Antibody variants against a toxin from Alphaproteobacteria

The site on this toxin from Alphaproteobacteria posed a problem of mixed chemistry. Nonpolar side chains lay close to charged ones, beside a strand with exposed backbone, so an antibody Fv had to cover greasy surface while supplying partners for the polar groups it took out of water. Nothing was tested at the bench, and all structures and effects on binding were computed predictions.

Target sequence: MKALSFSPRAEADIDGIWDYSAENWGPDQADRYTDEIRDACHALASGGKQGRVTNVRPGYRKCPTGSHVIYFRDRGDWLEIIRVLHTAQDAERHL

Starting Fv: VH: QVQLVQSGAEVKKPGASVKVSCKAFGYRFWLYIIHWVRQAPGQGLEWVGWIDLFNGVTNYAQKFQGRVTMTRDTSISTAYMELSRLRSDDTAVYYCARSRNPRSPFDIWGQGTMVTVSS VL: DIQMTQSPSSVSASVGDRVTIACRASESINDDLNWYQQRPGKAPQLLIYAADELESGVPSRFSGSGSGTDFTLTINSLQPEDFATYYCQQSYTTSSTFGGGTKLEIK

Predicted complex (target, then binder):
């Protein structure tokens, strides 16, 4: 299992997801949904999920979870979460 | 206001253990790494190790392997460092500091916790 | 481990002076070199990262330069609050190391 880090933009993505979810469905649902994203990230770090290669950027992989897609890359010694984007967002424009 | 607040000073005897806490405020705790850095009186900074707050993966300086344990409790946004089999040369101020990843700078530091080991 | 050597170990200077502090790595660390300031009795604070990038809120009289193995922190026009100890730190590996520190004292 590798250490896992979050880019500044991934942090902003997660905070925005929580805020939107809390406003629309309340803080308990926001916590549950961000916990699902967190659990998917854990599975990526432990090898329980592998994700798929994406051709948007060399070395990037993606993993869908809920209404979002986790974009990440392997830094050798740790796994880096680059973005957590809604499935409707254009990955090339936002990566 | 992002900050790290550490537990109070400790006085211990040789052979005992100490557990220092570091509580985070103002940001999403599990997105970051916590490093522990110590400073003996009148001496420089010495890196002890880090813990990934997301999944608990740790990396310790070789000098501390087998004596240090770093843990976290995400429910209260708190990281811990436990140092066992204390000796007098473990007397130091122990700081926690955060970083985004294992190779990024330490942008926020706790206030430090004095640990005194004396017979 | 990568060894970090700072020089000098201490320096005396006056308000208004220009001071230069050196840091040398035992092997190339590219630009993964950070500088911290520690005022007496306080925790360290990040000044500079990536060799030459100022942290937000750090006065422009501080600057960093260098790459590879040789790095420099420069303080132009010293202020009373700049009398502190300065540490370099490599973050090139996941097992970080600090330099021995440089104490800047008022003359």
């Amino acid at each position: 299992m590798k250490a896992l880090s979050f880019s500044p933009r991934a942090e902003a993505d997660i905070d925005g997801i929580w805020d939107y979810s809390a406003e629309n469905w309340g803080p308990d649902q926001a916590d549950r949904y961000t916990d699902e994203i967190r659990d998917a990230c854990h599975a990526l770090a432990s090898g329980g999920k592998q994700g798929r290669v994406t051709n948007v950027r060399p070395g990037y992989r993606k993993c869908p979870t809920g209404s979002h897609v986790i974009y990440f890359r392997d830094r050798g010694d740790w796994l880096e979460i680059i973005r957590v984007l809604h499935t409707a967002q254009d990955a090339e424009r936002h990566l | 206001q992002v900050q790290l607040v550490q537990s109070g000073a400790e006085v211990k005897k040789p052979g005992a253990s100490v557990k220092v806490s570091c509580k985070a405020f103002g940001y999403r705790f599990w997105l970051y790494i916590i490093h522990w850095v110590r400073q003996a009186p009148g001496q420089g900074l010495e890196w002890v190790g880090w813990i990934d707050l997301f999944n608990g993966v740790t990396n310790y300086a070789q000098k501390f392997q087998g004596r240090v344990t770093m843990t976290r409790d995400t429910s209260i946004s708190t990281a811990y460092m436990e140092l066992s089999r204390l000796r007098s040369d473990d007397t130091a101020v122990y700081y926690c500091a955060r970083s985004r990843n294992p190779r990024s700078p330490f942008d926020i530091w706790g206030q430090g916790t004095m640990v005194t080991v004396s017979s | 481990d990568i060894q970090m050597t700072q020089s000098p170990s201490s320096v005396s200077a006056s308000v208004g002076d220009r001071v230069t502090i050196a840091c040398r790595a035992s092997e190339s660390i590219n630009d993964d070199l950070n500088w911290y300031q520690q005022r007496p009795g306080k925790a360290p604070q990040l000044l500079i990262y990536a060799a030459d990038e100022l942290e937000s809120g750090v006065p422009s009289r501080f600057s960093g330069s260098g790459s590879g193995t040789d790095f420099t922190l420069t303080i132009n026009s010293l202020q009373p609050e700049d009398f502190a100890t300065y540490y370099c730190q490599q973050s090139y590996t996941t097992s970080s190391t600090f330099g021995g520190g440089t104490k800047l004292e008022i003359k």

Residues are numbered sequentially along each chain, without an antibody numbering scheme. At the start, the heavy chain made nearly all the contacts. CDR-H1 lay against target Phe6 and the helical residues Glu11, Ile14, Asp15 and Arg38. CDR-H2 covered the target's N-terminal segment and reached the helix bearing Cys41 and His42, while CDR-H3 met target Pro8, Glu11 and Trp78. Light-chain Thr94 rested against target Asp77 and Trp78.

The first design carried heavy-chain N55T, in CDR-H2, and ranked better than the start. Asn55 had touched target Met1 and formed a hydrogen bond to the backbone of Lys2. Threonine gave up that bond but lay against both Met1 and Ala3. Its methyl group may have suited these nonpolar neighbours well enough to repay the loss. With N55T, this design became the running best.

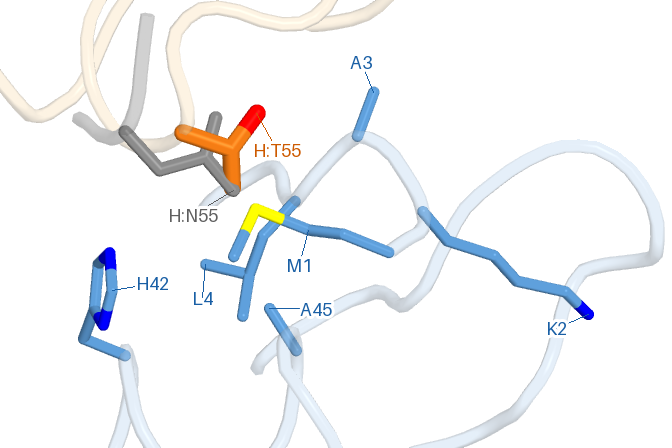
Heavy-chain N55T, with the old side chain in gray, the new one in orange, and target residues including Met1, Lys2 and Ala3 in blue. Here and below, any dashes link polar atoms that lie close in one sampled model; a bond that most other predictions lack is treated as absent in the text.

Heavy-chain R28H, in CDR-H1, made predicted binding weaker. Arg28 had stretched along target Ile14 and Trp18 and formed a salt bridge with Asp15. Histidine kept only a hydrogen bond to Asp15. Being shorter and mostly uncharged at neutral pH, it probably could replace neither the reach nor the charge of arginine, which stayed in the running best.

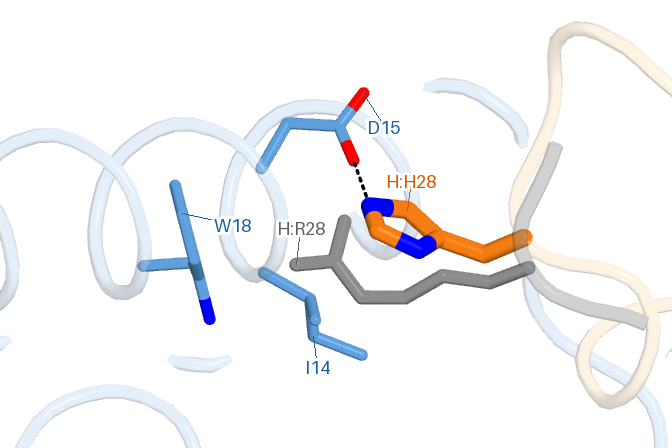
Heavy-chain R28H beside target Ile14, Asp15 and Trp18.

With heavy-chain R103Y, in CDR-H3, the design ranked far worse. Arg103 had rested against target Trp78, although it also sat near the like charge of target Arg75. Removing that repulsion might have seemed helpful, but the tyrosine could not be placed reliably, so the contacts did not explain the loss. The substitution was dropped.

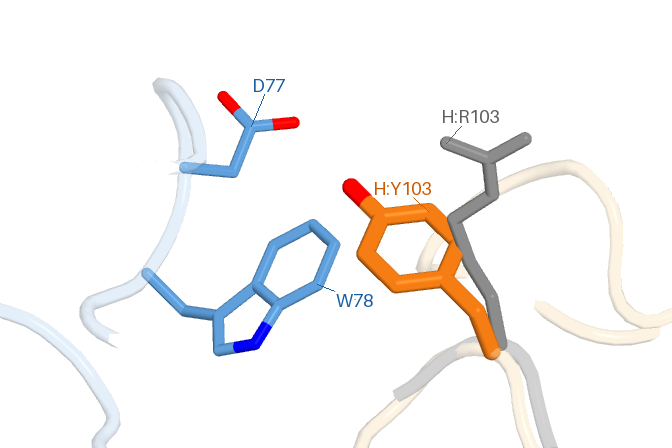
Heavy-chain R103Y with target Asp77 and Trp78.

Heavy-chain R28L underperformed the running best in silico. Leucine only grazed target Asp15, and arginine's salt bridge disappeared along with its contacts to Ile14 and Trp18. A hydrophobic side chain gains little from hydrophobic neighbours that it does not reach. As with histidine, lost length and charge were the likely cause, and Arg28 was retained.

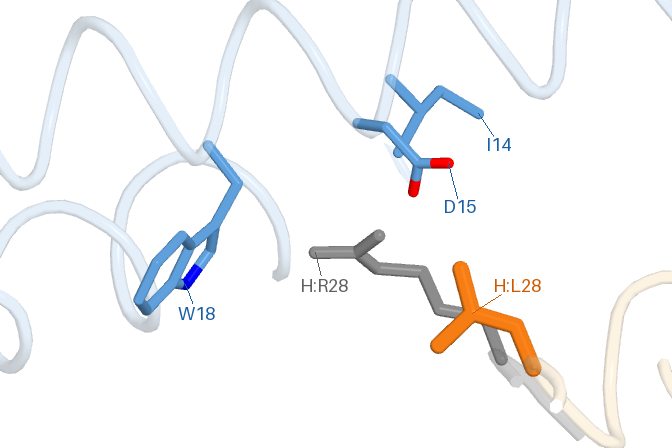
Heavy-chain R28L near target Ile14, Asp15 and Trp18.

The next design introduced heavy-chain F54L, in CDR-H2, and its predicted binding was far stronger. Phe54 had sat between the target's strand residues Leu4 and Phe6 and its helical residues Arg38, Cys41 and His42. Leucine kept these contacts except for Cys41. Elsewhere, heavy-chain Thr55 shifted from target Ala3 to Leu4, and heavy-chain Arg103 gained a salt bridge with target Asp77. A smaller side chain that was still nonpolar may have fitted this hollow more comfortably and let the loops settle. F54L joined N55T in the running best.

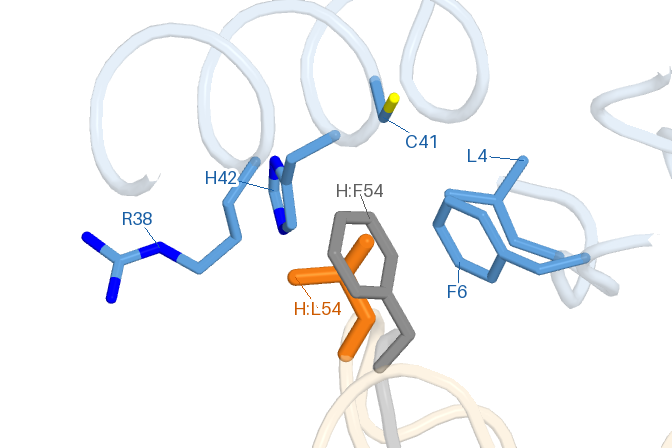
Heavy-chain F54L among target Leu4, Phe6, Arg38, Cys41 and His42.

Heavy-chain I33F, in CDR-H1, outperformed that design in silico. Ile33 had made no consistent contact with the target, whereas the phenylalanine ring reached Ala3, Leu4 and Ser5. Heavy-chain Leu54 also picked up target Cys41, while Thr55 let go of target Leu4. The gain plausibly came from laying a broad, flat side chain along a strand that isoleucine had not reached. I33F was carried forward with the earlier two substitutions.

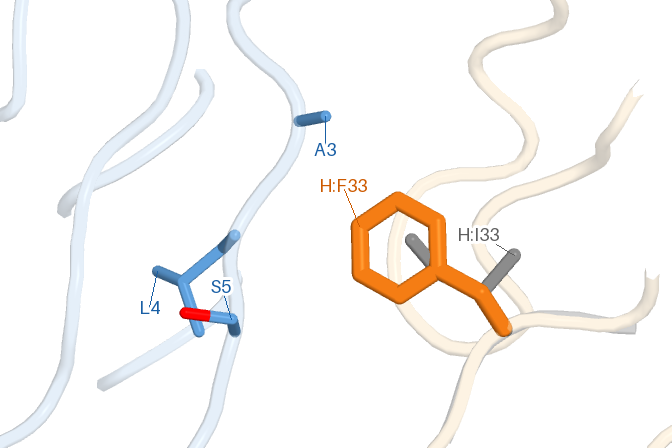
Heavy-chain I33F alongside target Ala3, Leu4 and Ser5.

Predicted binding became far weaker with heavy-chain T55W. In the running best, Thr55 touched only target Met1, and tryptophan kept that contact while adding His42 and Ser46. The contacts alone therefore did not account for the result. The bulky indole may have been awkward to accommodate between CDR-H2 and the target helix, since touching more residues does not guarantee a better fit. Thr55 stayed.

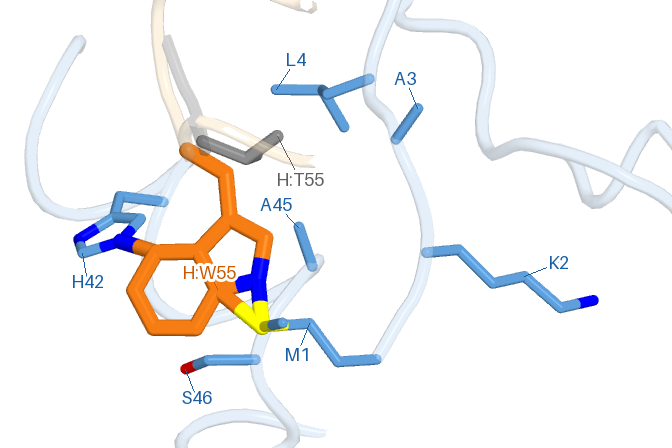
Heavy-chain T55W with nearby target residues, including Met1, His42 and Ser46.

The charge reversal heavy-chain R103E ranked about the same as the running best. By this stage Arg103 was simply lying against target Trp78, and its salt bridge with Asp77 was no longer seen. Glutamate preserved the Trp78 contact while bringing a like charge close to Asp77. Charge at this position apparently counted for little, and the running best was unchanged.

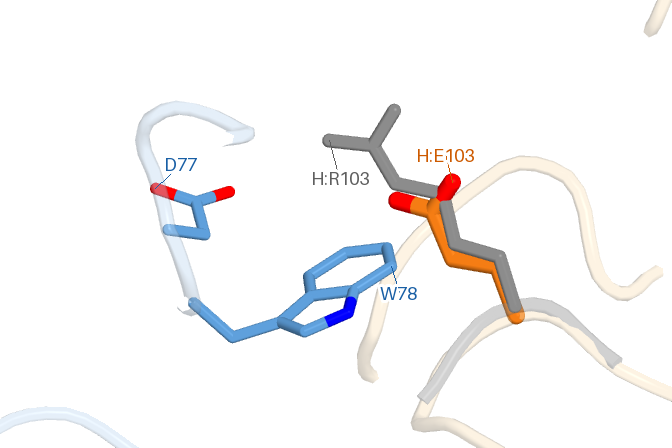
Heavy-chain R103E next to target Asp77 and Trp78.

A design with heavy-chain W30H, in CDR-H1, underperformed by a wide margin in silico. Trp30 had spanned target Phe6, Ile14 and Arg38, linking the strand with both helices. Histidine held on to Arg38 alone. Its smaller, more polar ring probably left the hydrophobic part of this patch poorly covered, and Trp30 was kept.

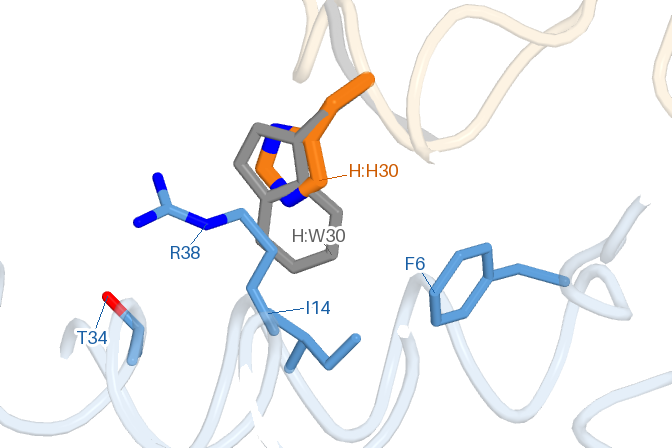
Heavy-chain W30H among target Phe6, Ile14, Thr34 and Arg38.

Heavy-chain R28K left predicted binding essentially unchanged. Lysine reproduced arginine's contacts with target Ile14 and Trp18 as well as the salt bridge with Asp15. Set beside histidine and leucine, this suggested that the position called for a long aliphatic stem with a positive tip, which either basic residue could supply. The running best kept arginine.

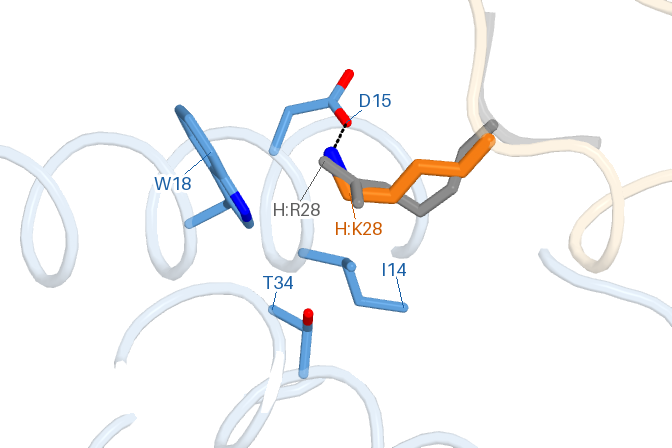
Heavy-chain R28K with target Ile14, Asp15, Trp18 and Thr34.

The substitution heavy-chain P102T, in CDR-H3, ranked worse. Pro102 had lain against target Trp78, which threonine only brushed, and heavy-chain Phe33 lost its contact with target Leu4. Proline rings often sit well on aromatic faces, and they also restrict the backbone. Either property could have mattered here, and proline remained.

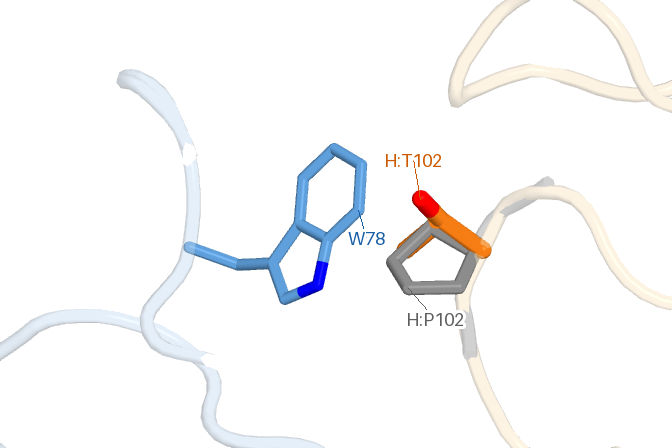
Heavy-chain P102T beside target Trp78.

Heavy-chain R103N performed on a par with the running best in silico. Like arginine, asparagine made contact with target Trp78. Positive, negative and neutral side chains had now given similar results, perhaps because each preserved that contact, although the tyrosine result in an earlier background warned against assuming that anything would fit. The substitution was not carried forward.

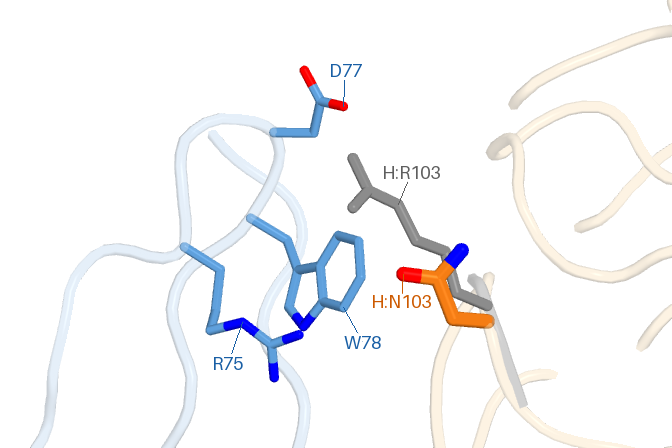
Heavy-chain R103N near target Arg75, Asp77 and Trp78.

For heavy-chain W30Q, predicted binding was far weaker. Glutamine made only glancing contact with target Phe6 and Arg38, and tryptophan's contact with Ile14 was gone. The effect spread to CDR-H2, where heavy-chain Leu54 lost target Leu4, Cys41 and His42. This suggested that the ring at position 30 helped to seat the neighbouring loop as well as covering its own patch. Trp30 again stayed.

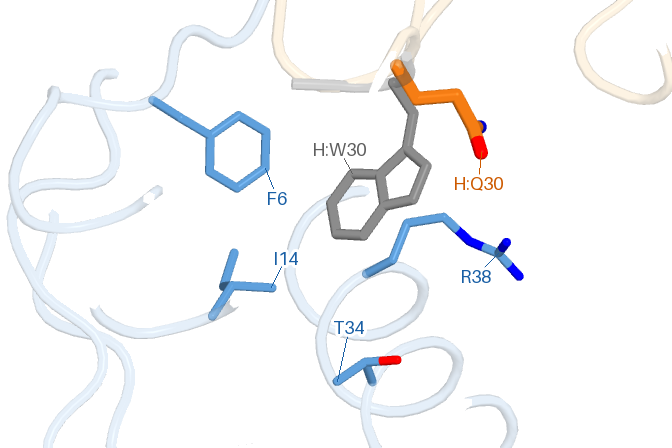
Heavy-chain W30Q with target Phe6, Ile14, Thr34 and Arg38.

The design bearing heavy-chain L54D ranked far worse. Aspartate still touched target Phe6, and it formed a salt bridge with Arg38 and hydrogen bonds to His42, including one through the backbone. However, leucine's nonpolar contacts with Leu4 and Cys41 were lost. Stripping water from a carboxylate is costly, and the new polar bonds probably did not repay that cost in a partly hydrophobic hollow. Leu54 was retained.

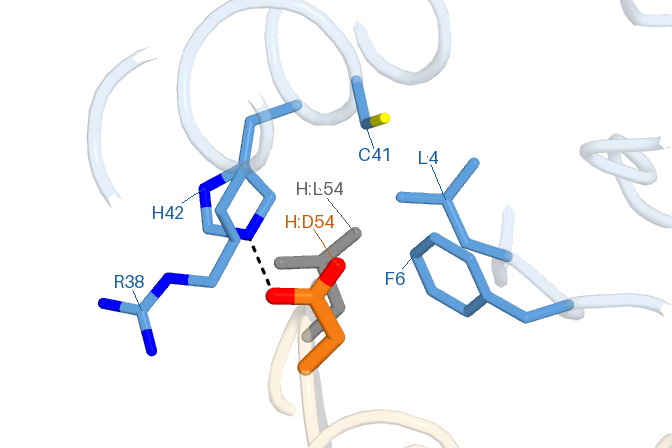
Heavy-chain L54D amid target Leu4, Phe6, Arg38, Cys41 and His42.

Heavy-chain D52I, in CDR-H2, greatly underperformed in silico. Asp52 had touched target Ala3 and formed a hydrogen bond to the backbone of Leu4. Isoleucine kept the contact, but its side chain could not make the bond. Heavy-chain Phe33 also lost target Ala3 and Leu4, and heavy-chain Trp50 lost Ala3, while Thr55 gained target His42. The hydrogen bond appeared to hold the target strand in position for the surrounding aromatic residues. Asp52 remained.

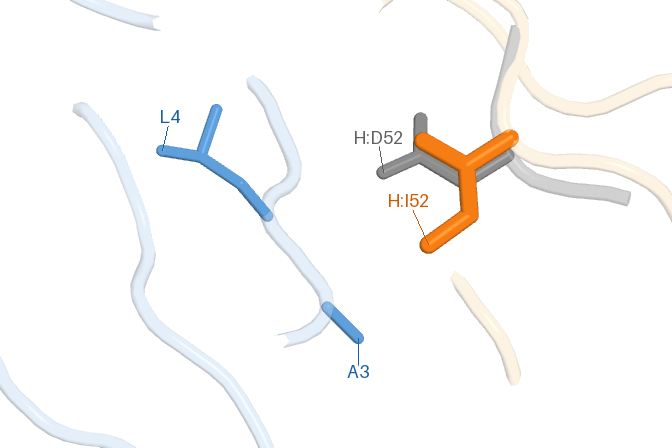
Heavy-chain D52I next to target Ala3 and Leu4.

With heavy-chain W30F, the ranking stayed about level. Phenylalanine retained tryptophan's contacts with target Phe6 and Arg38, though not with Ile14. Given the histidine and glutamine results, the important feature seemed to be a hydrophobic ring set firmly against Phe6, with the reach to Ile14 dispensable. The running best kept tryptophan.

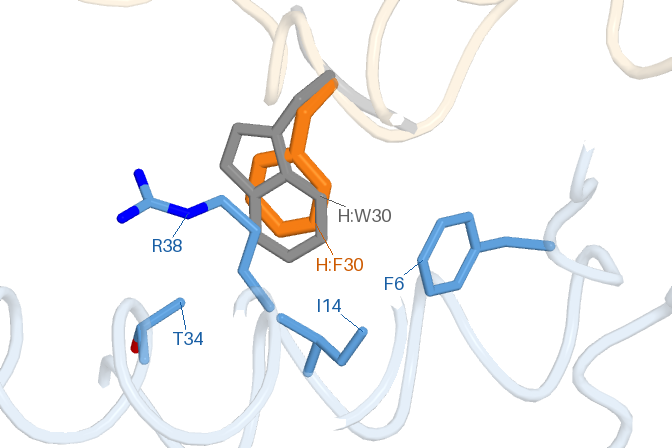
Heavy-chain W30F near target Phe6, Ile14, Thr34 and Arg38.

Heavy-chain N101L, in CDR-H3, gave far weaker predicted binding. Asn101 had lain against target Trp78, but leucine met target Ser5 instead. Heavy-chain Pro102 lost Trp78 too, and heavy-chain Trp50 lost target Ala3. The substitution may have rearranged CDR-H3 and loosened its hold on the target tryptophan, and it was not kept.

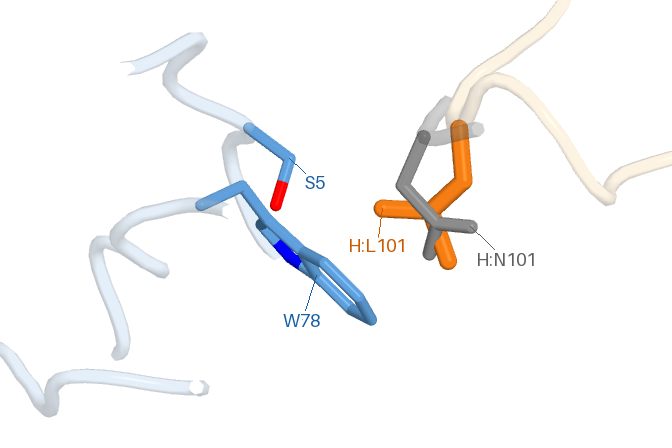
Heavy-chain N101L with target Ser5 and Trp78.

The best design overall combined heavy-chain N55T, F54L and I33F with an unchanged light chain. It ranked far better than the start, and its interface was predicted with confidence.

Final Fv: VH: QVQLVQSGAEVKKPGASVKVSCKAFGYRFWLYFIHWVRQAPGQGLEWVGWIDLLTGVTNYAQKFQGRVTMTRDTSISTAYMELSRLRSDDTAVYYCARSRNPRSPFDIWGQGTMVTVSS VL: DIQMTQSPSSVSASVGDRVTIACRASESINDDLNWYQQRPGKAPQLLIYAADELESGVPSRFSGSGSGTDFTLTINSLQPEDFATYYCQQSYTTSSTFGGGTKLEIK

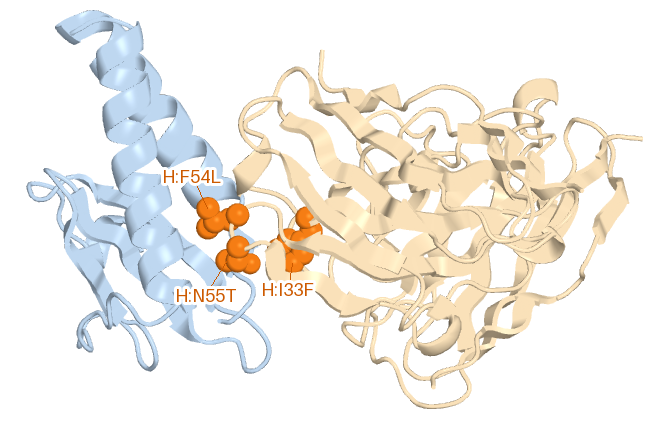
The whole final complex, with the target in pale blue, the binder in pale orange, and the side chains from heavy-chain I33F, F54L and N55T as orange spheres.

Taken together, the predictions favored a heavy-chain interface built around the target's N-terminal strand and adjoining helices. Its nonpolar core called for a hydrophobic ring, tryptophan or phenylalanine, at heavy-chain position 30 against target Phe6, for phenylalanine at 33 along the strand, and for leucine at 54 between strand and helix, with a compact threonine at 55. Polar groups were favored at two anchoring points: heavy-chain Asp52 on the backbone of target Leu4, and arginine or lysine at heavy-chain position 28, reaching across target Ile14 and Trp18 to Asp15. Around target Trp78, the predictions preferred heavy-chain Asn101 and Pro102, while position 103 accepted arginine, glutamate or asparagine.

The heavy-chain choices to avoid, by the same predictions, were shorter uncharged residues at 28, smaller polar ones at 30, a carboxylate at 54, and bulky aromatics at 55 or 103. Replacing Pro102 with threonine was also disfavored, as was exchanging Asp52 or Asn101 for a nonpolar side chain of similar size.